User: The target is an ABM domain-containing protein from Paenibacillus, possibly just one domain of it, and the binder is a nanobody.

Target: MFVKMYIYHVNLTRIAEYEKIMERADKLYKRYVNYELFYMESEEDPGKFIEVQTYASEELYEIGHKLINKDPEFMDLYQSFEAVLAPHNKEIHEETLRDH

Starting nanobody: QVQLVESGGGLVQAGGSLRLACIASGRTSSLYATAWFRQAPGKEREFVAAIRRSDGSTYYGESVKGRFTISRDNAKNTVYLQMNRLKPEDTAVYFCAARLFDFRYQDDEDDYVFWGQGTQVTVSS

The predicted pose of the binder on its target:
């Protein structure tokens, strides 16, 4: 199993927009790759989200992302995602996780 | 929106050195790799070098290995290409490119979604 984890802060006034963006992104991804997505907001740090994407393998992740990378809808979604991040903390922390 | 601007190109004698810079603006914290490609007249675009954001790993095309060094300055959002011992065969337009996803192989130009307009490097004999 190949897992991507992302940690970022969403602008508290734009969480509804963020949820729509995530729904559209999930639909786009599923056109190209069989994966699972979930995301959760921290109770201790409002606006902090943890996003997890799981893939059966690193190869499937890469094959899917090469196709997503060429879809013009992805660039629009990417720009929309950047726009809803917290104005004072636009950092995205990424970790790649593997099974043991 | 990410925009990439190259600088540092020019005319240099064989055996000389040049340092190219790729200055990124916009949301650069989401770029997973930055690379240099080059294209000589009448030839296909060729991979030169790349640097990954996640671990700073560097990769080089065989024709430049040992002569060129890629590095980055995160404070300036700039990736550099130091080109030493230049040969006439290094004459080309050099393009900076960046990608959004973390892929294992760095040399597939189709993986790069942001491109600069290029800077000319001319190496005279």
């Amino acid at each position: 199993m190949f897992v991507k984890m992302y940690i970022y802060h969403v602008n508290l006034t734009r969480i509804a927009e963020y949820e729509k963006i995530m729904e559209r992104a999930d639909k786009l991804y599923k056109r190209y790759v069989n994966y699972e997505l979930f995301y959760m907001e921290s109770e201790e740090d409002p606006g902090k989200f943890i996003e997890v994407q799981t893939y059966a393998s690193e190869e499937l992740y890469e094959i899917g992302h090469k196709l997503i990378n060429k879809d013009p809808e992805f660039m629009d979604l990417y720009q929309s995602f950047e726009a809803v991040l917290a104005p004072h903390n636009k950092e995205i922390h990424e970790e790649t996780l593997r099974d043991h | 929106q990410v925009q990439l601007v190259e600088s540092g190109g020019g005319l240099v004698q064989a055996g000389g050195s040049l340092r190219l810079a790729c200055i990124a603006s916009g949301r650069t914290s989401s770029l997973y790799a930055t690379a240099w490609f080059r294209q000589a007249p009448g030839k296909e675009r060729e991979f030169v070098a790349a640097i990954r954001r996640s671990d700073g790993s560097t990769y080089y095309g065989e024709s430049v290995k040992g002569r060129f060094t890629i590095s980055r300055d995160n404070a300036k959002n700039t990736v550099y290409l130091q080109m030493n011992r230049l040969k006439p065969e290094d004459t080309a337009v050099y393009f900076c490119a960046a990608r959004l996803f973390d892929f294992r192989y760095q040399d597939d130009e189709d993986d790069y979604v942001f491109w600069g307009q290029g800077t000319q490097v001319t190496v005279s004999s």

What is the site like?

Reply: It is mostly helical, with charged residues such as E62, K66 and E82 around a hydrophobic patch of F74, M75 and Y78, plus nearby strands and a loop. The nanobody approaches mainly through CDR3 and CDR1, and both chains are numbered sequentially. All structures and binding effects here are computed, and none is measured.

User: What does a step with R27D, F101M and D102N do?

Reply: Predicted affinity falls sharply. Originally, CDR1's R27 lies against target E82 and K90, while in CDR3, F101 sits among target H65, I68, N69 and F74, and D102 forms a salt bridge with target K4. The variant has no reliable pose, so the damage cannot be traced. The start remains the incumbent, the best design so far.

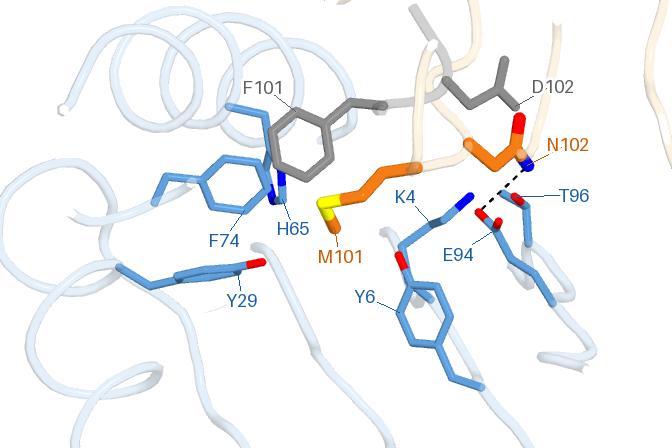
F101M and D102N near target K4, H65 and F74, with old side chains gray, new ones orange and target residues blue. Only one of the repeated predictions is pictured each time, with dashes for its possible hydrogen bonds; the text counts only contacts that most of the models share.

User: What about D102Y, D111L and V113I, all in CDR3?

Reply: This variant is predicted to bind more tightly and becomes the incumbent. Y102 gives up the bridge to target K4 but makes backbone hydrogen bonds with Y61 and E94 and touches T96. L111 rests against target K66 in place of a salt bridge, and I113 extends from target M75 to N69 and F74. Added nonpolar contact and removing an acid beside target E94 may both help, though no mutation is isolated.

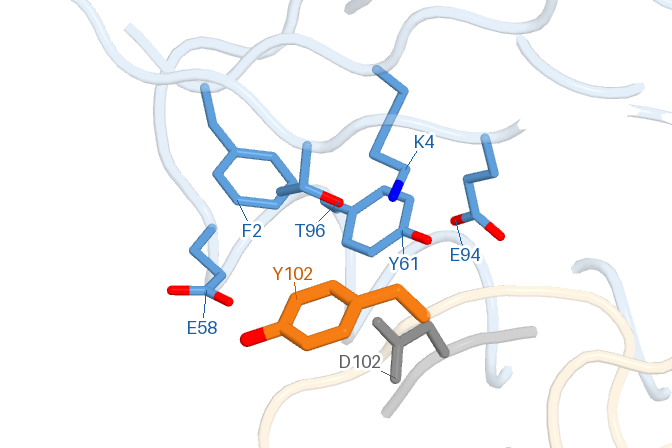
D102Y with target K4, Y61, E94 and T96.

User: And S30F, L100D and D108E?

Reply: They are predicted to weaken binding greatly, and no dependable pose emerges. In the incumbent, S30 hydrogen-bonds to target Y78 and E82, L100 nestles against F74 and Y78, and D108 pairs with K66. Placing an acid against those aromatic rings is a plausible cost.

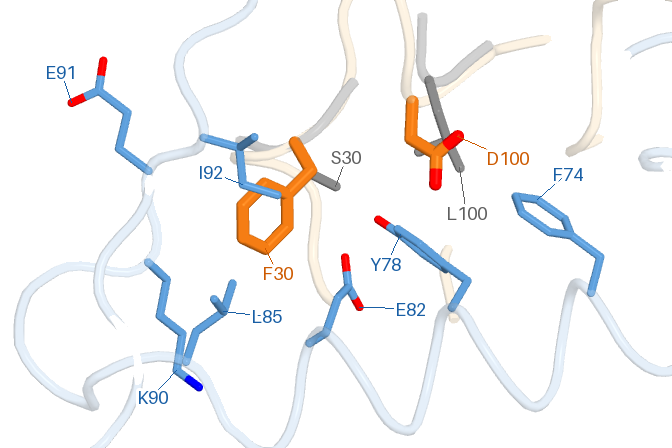
L100D and S30F, overlaid on the earlier pose, near target F74, Y78 and E82.

User: How do Y102D, Y105S and L111D fare?

Reply: The result underperforms in silico. The restored aspartates regain their bridges to target K4 and K66, but position 102 loses its backbone bonds to Y61 and E94. Y105 only grazes target E62, and S105 makes no lasting contact. Those salt bridges apparently do not repay what is lost.

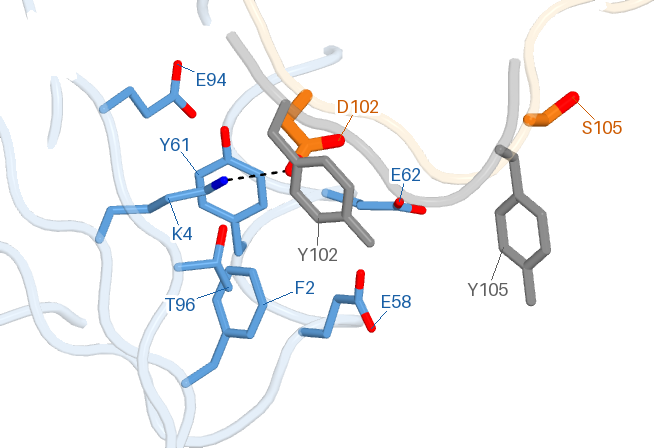
Y102D and Y105S with target K4, Y61, E62 and E94.

User: What happens with R27S, Y105W and L111Y?

Reply: Predicted affinity falls. S27 replaces the salt bridge to target E82 with a hydrogen bond and no longer reaches K90. The new rings find no new partners: W105 still skims target E62, and Y111 still leans on K66. The shorter reach at 27 may contribute.

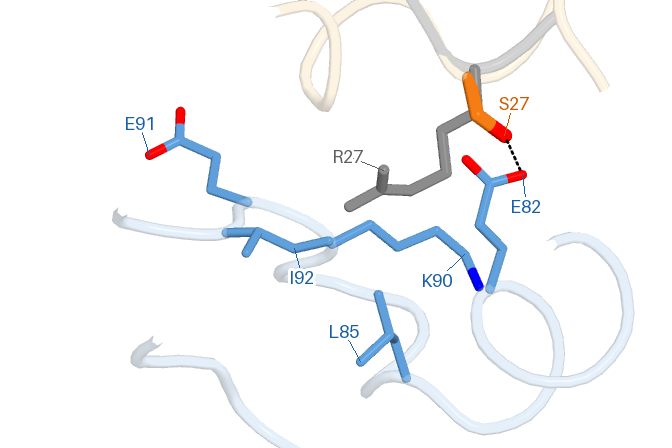
R27S beside target E82 and K90.

User: Suppose the mutations are S29R, L111Q and Y112L.

Reply: That makes a far poorer predicted binder, with no trustworthy pose. Beforehand, binder S29 and Y112 only brush target K90 and N69, respectively, while L111 lies against K66. Arginine might repel target K90, but these sparse contacts do not explain so large a drop.

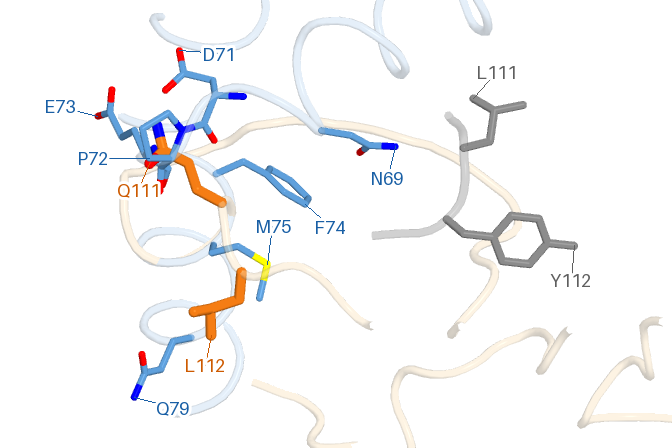
L111Q and Y112L, overlaid on the earlier pose, near target N69, F74 and M75.

User: What comes of Y102E, R104E and L111D?

Reply: The variant is predicted to bind much more weakly. E102 loses the backbone bonds to target Y61 and E94. Where R104 bridges target E58 and E62, E104 keeps a backbone bond to E62 but puts a like charge beside it. D111 recovers its bridge to target K66. Repulsion from the target's glutamates probably contributes.

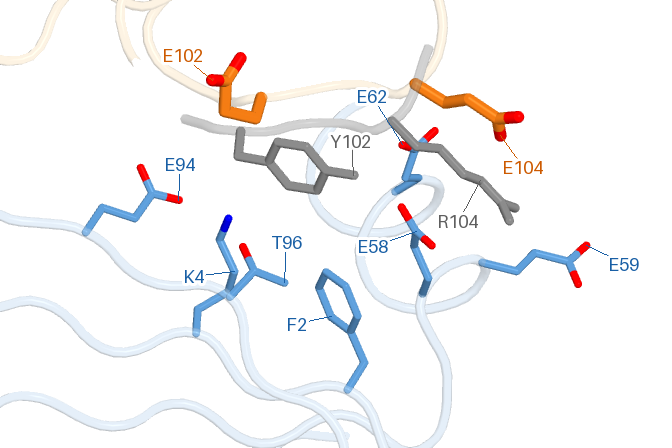
Y102E and R104E near target E58, E62 and E94.

User: And F103V, R104W and L111N?

Reply: This set underperforms badly in silico, and its placement is uncertain. In the incumbent, F103 lies against target Y61 and H65, R104 pairs with E58 and E62, and L111 touches K66. Losing a ring, a positive charge and a nonpolar side chain together may remove too much support.

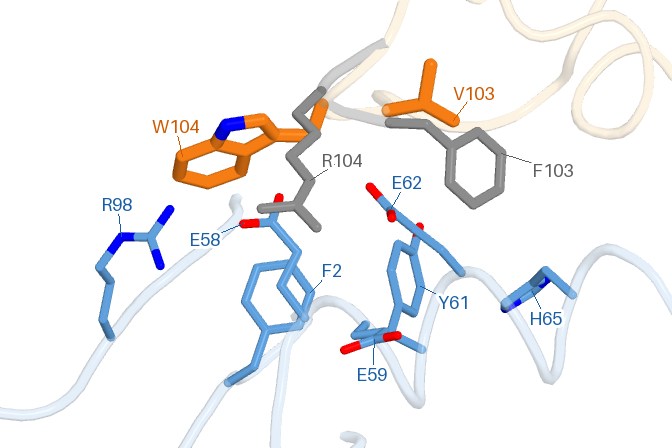
R104W and F103V, overlaid on the earlier pose, near target E58, Y61, E62 and H65.

User: How about L100D, F101R and F114M?

Reply: Predicted affinity drops steeply, leaving no credible pose. The original residues cover largely hydrophobic ground: L100 meets target F74 and Y78, F101 meets Y6, H65 and F74, and F114 meets M75. Charges at 100 and 101 would probably be costly to bury there.

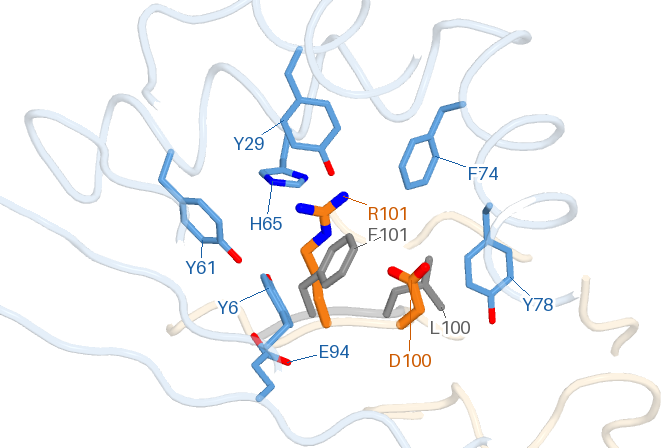
F101R and L100D, overlaid on the earlier pose, near target Y6, H65, F74 and Y78.

User: What does D110E do alone in CDR3?

Reply: Predicted affinity is essentially unchanged, so the incumbent stays. Both acids touch target K66 and make a backbone hydrogen bond with N69. The longer glutamate adds salt bridges to target K66 and K70, but their benefit may be offset by the cost of shedding water and fixing flexible side chains.

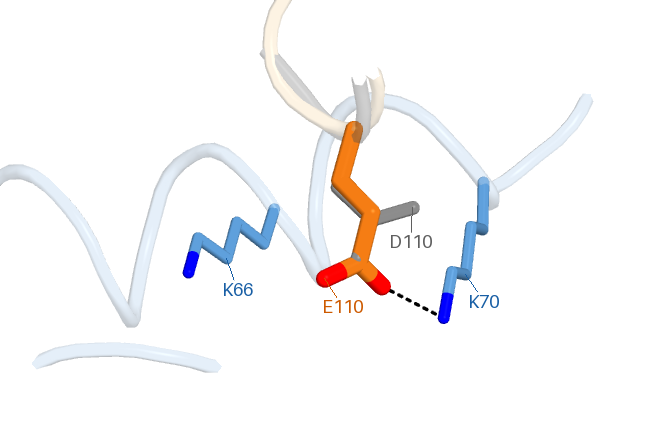
D110E with target K66 and K70.

User: And Y105T alone?

Reply: It is predicted to strengthen binding greatly and becomes the incumbent. Tyrosine scarcely reaches target E62, whereas threonine hydrogen-bonds to it through both backbone and side chain. Neighboring R104 trades its salt bridge with E62 for a backbone bond. A compact hydroxyl residue seems to seat the loop on this glutamate. Serine makes no such bonds in its earlier combination, so threonine's branched shape or its neighbors may matter too.

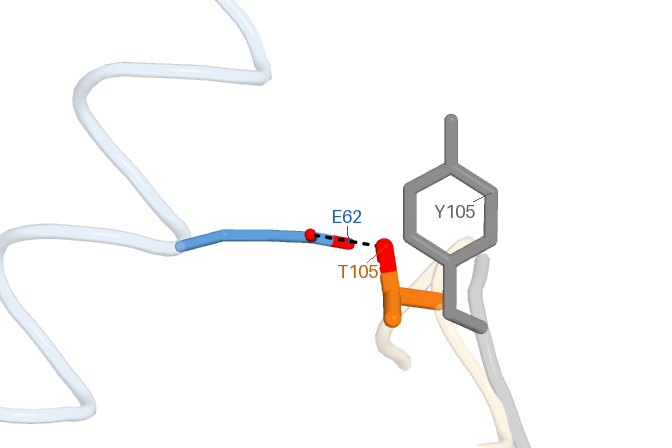
Y105T beside target E62.

User: What about D110V?

Reply: The design becomes a much poorer predicted binder. Valine keeps the contacts with target K66 and K70 and the backbone bond to N69, but loses the salt bridge that D110 now makes with K70. Since glutamate is tolerated, negative charge seems to be what matters beside these lysines.

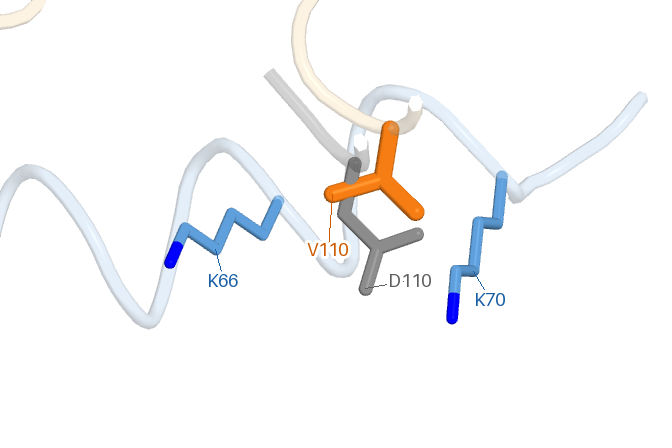
D110V with target K66 and K70.

User: How does a step with R27Y, S30R and F103I turn out?

Reply: It is predicted to bind far more weakly. Y27 still touches target E82 and K90 but loses arginine's salt bridge and hydrogen bond to them. R30 lies against target Y78, E82 and I92 without serine's hydrogen bond to E82, and I103 loses contact with H65. Either the lost polar bonds or the missing ring could be responsible.

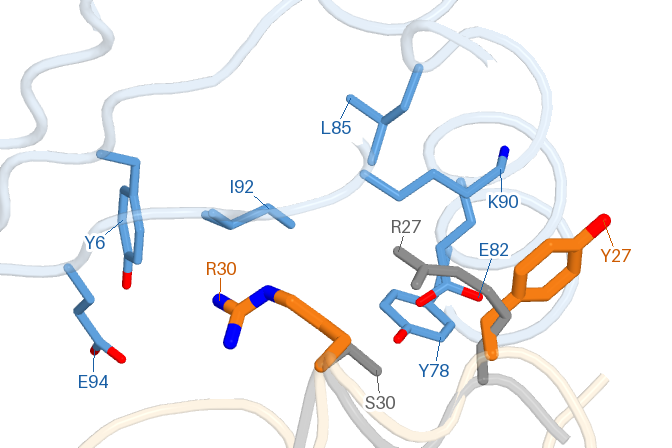
R27Y and S30R near target Y78, E82, K90 and I92.

User: What does Y32K do in CDR1?

Reply: Predicted affinity falls a long way. Tyrosine rests against target E94, and lysine forms a salt bridge with it instead. Meanwhile, binder S30 loses its bond to target E82, and binder Y102 loses contact with T96. The ring may help position the loops, though the contacts do not fully explain the drop.

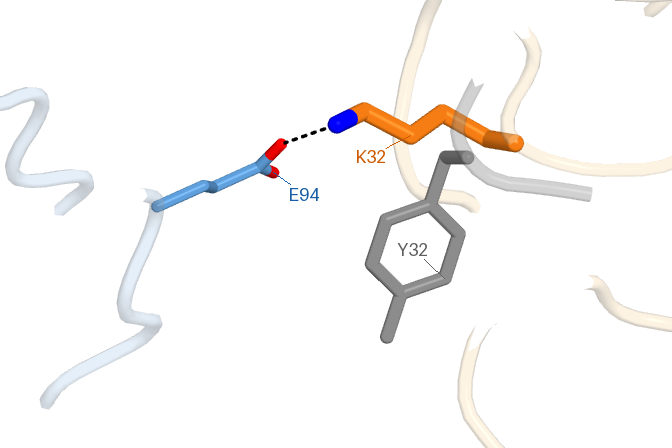
Y32K beside target E94.

User: What if Y32K comes with F103Y and R104K?

Reply: That combination outperforms the incumbent in silico and replaces it. K32 now bonds to the backbone of target I92 as well as bridging E94. Y103 keeps phenylalanine's contacts with target Y61, E62 and H65 and adds a hydrogen bond to H65. K104 loses the bridge to target E58 but keeps the backbone bond to E62 and avoids arginine's closeness to target R98. Since Y32K alone is unfavorable, the rescue comes from one or both CDR3 mutations.

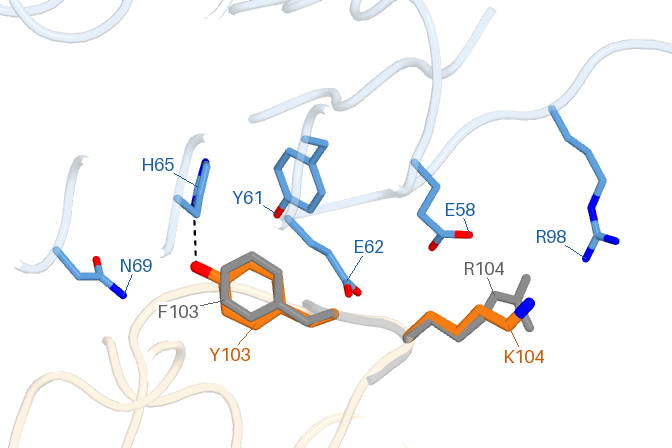
F103Y and R104K with target E58, Y61, E62, H65 and R98.

User: And R27F, F101Y and D108Y?

Reply: These are predicted to weaken binding. F27 reaches target Y78 but cannot keep the polar bonds to E82 and K90. Y101 loses contact with target F74, and Y108 touches K66 without aspartate's salt bridge. The added aromatic bulk seems a poor trade for those interactions.

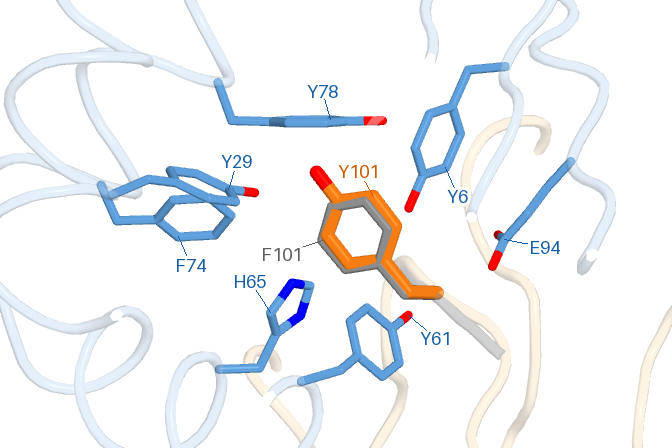
F101Y among target Y6, H65, F74 and E94.

User: What happens with L100M, K104R and L111Q?

Reply: The variant underperforms by a wide margin in silico. M100 adds target M75 to leucine's contacts with F74 and Y78, and R104 regains the bridge to E58. However, Q111 exchanges contact with target K66 for a backbone bond to N69, and binder R27 stops resting against target E82 and K90. The loops may sit less well overall, but no single cause is clear.

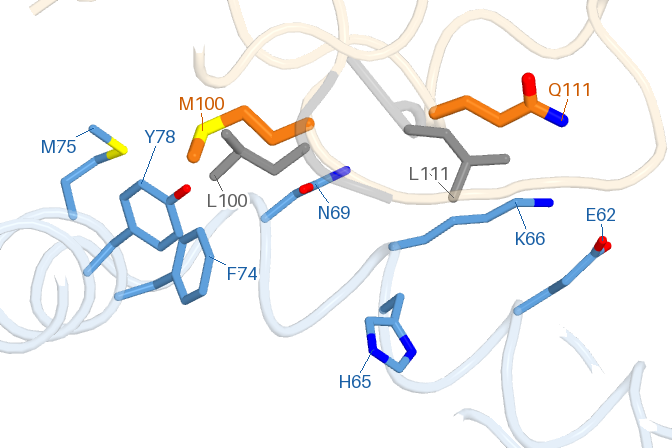
L100M and L111Q near target K66, N69, F74, M75 and Y78.

User: How about S30V, L100F and Y112R?

Reply: Predicted affinity plunges, and the complex has no convincing pose. In the incumbent, S30 only grazes target Y78 and E82, Y112 grazes N69, and L100 fits against F74 and Y78. Phenylalanine may be too bulky there, though the other mutations could also be responsible.

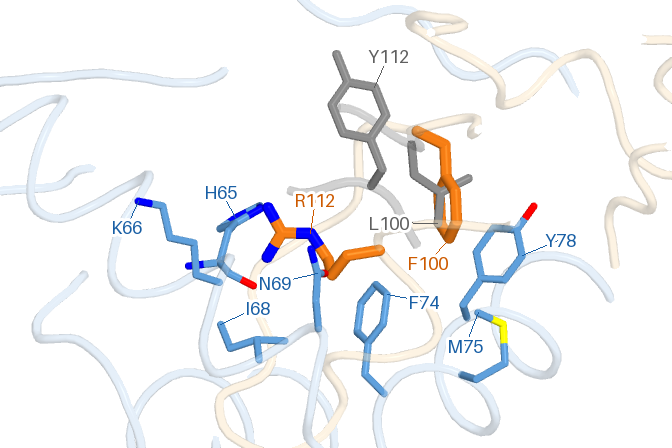
L100F and Y112R, overlaid on the earlier pose, near target N69, F74 and Y78.

User: Which design is best overall?

Reply: The incumbent carrying Y32K, D102Y, F103Y, R104K, Y105T, D111L and V113I. It is predicted to bind far more tightly than the start, with a confidently modelled interface.

Final nanobody: QVQLVESGGGLVQAGGSLRLACIASGRTSSLKATAWFRQAPGKEREFVAAIRRSDGSTYYGESVKGRFTISRDNAKNTVYLQMNRLKPEDTAVYFCAARLFYYKTQDDEDLYIFWGQGTQVTVSS

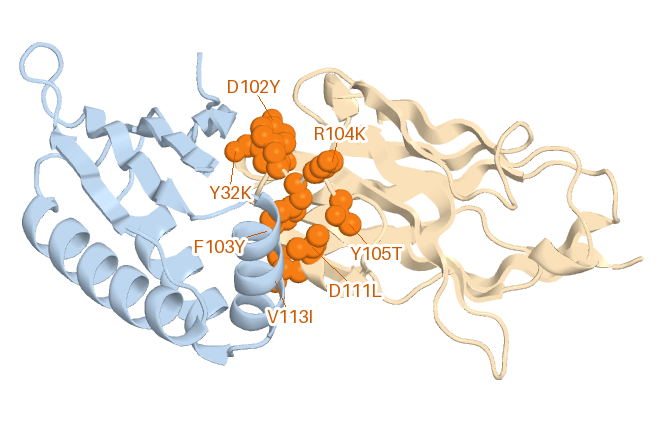
The whole final complex, with the target pale blue, the binder pale orange and side chains that differ from the start as orange spheres.

User: What does this target want from a binder?

Reply: The predictions favor a hydrophobic CDR3 core, with L100, F101, I113 and F114 covering the target's F74, M75 and Y78 patch, and L111 against K66. Tyrosines at binder 102 and 103 suit the area around target Y61, H65 and E94. These preferences come from combined mutations, so individual shares remain uncertain.

The clearest single-position evidence favors threonine at binder 105, bonding to target E62, and an acid at 110, facing K66 and K70. The best design also keeps D108 by target K66, a positive residue at 104 near E58, and R27 by E82. Lysine at binder 32 is favored only alongside the mutations at 103 and 104.

The predictions argue against charging the hydrophobic core, placing acids beside the target's glutamates, removing the ring at 103 or the charge at 110, and assuming that an extra salt bridge is always a gain.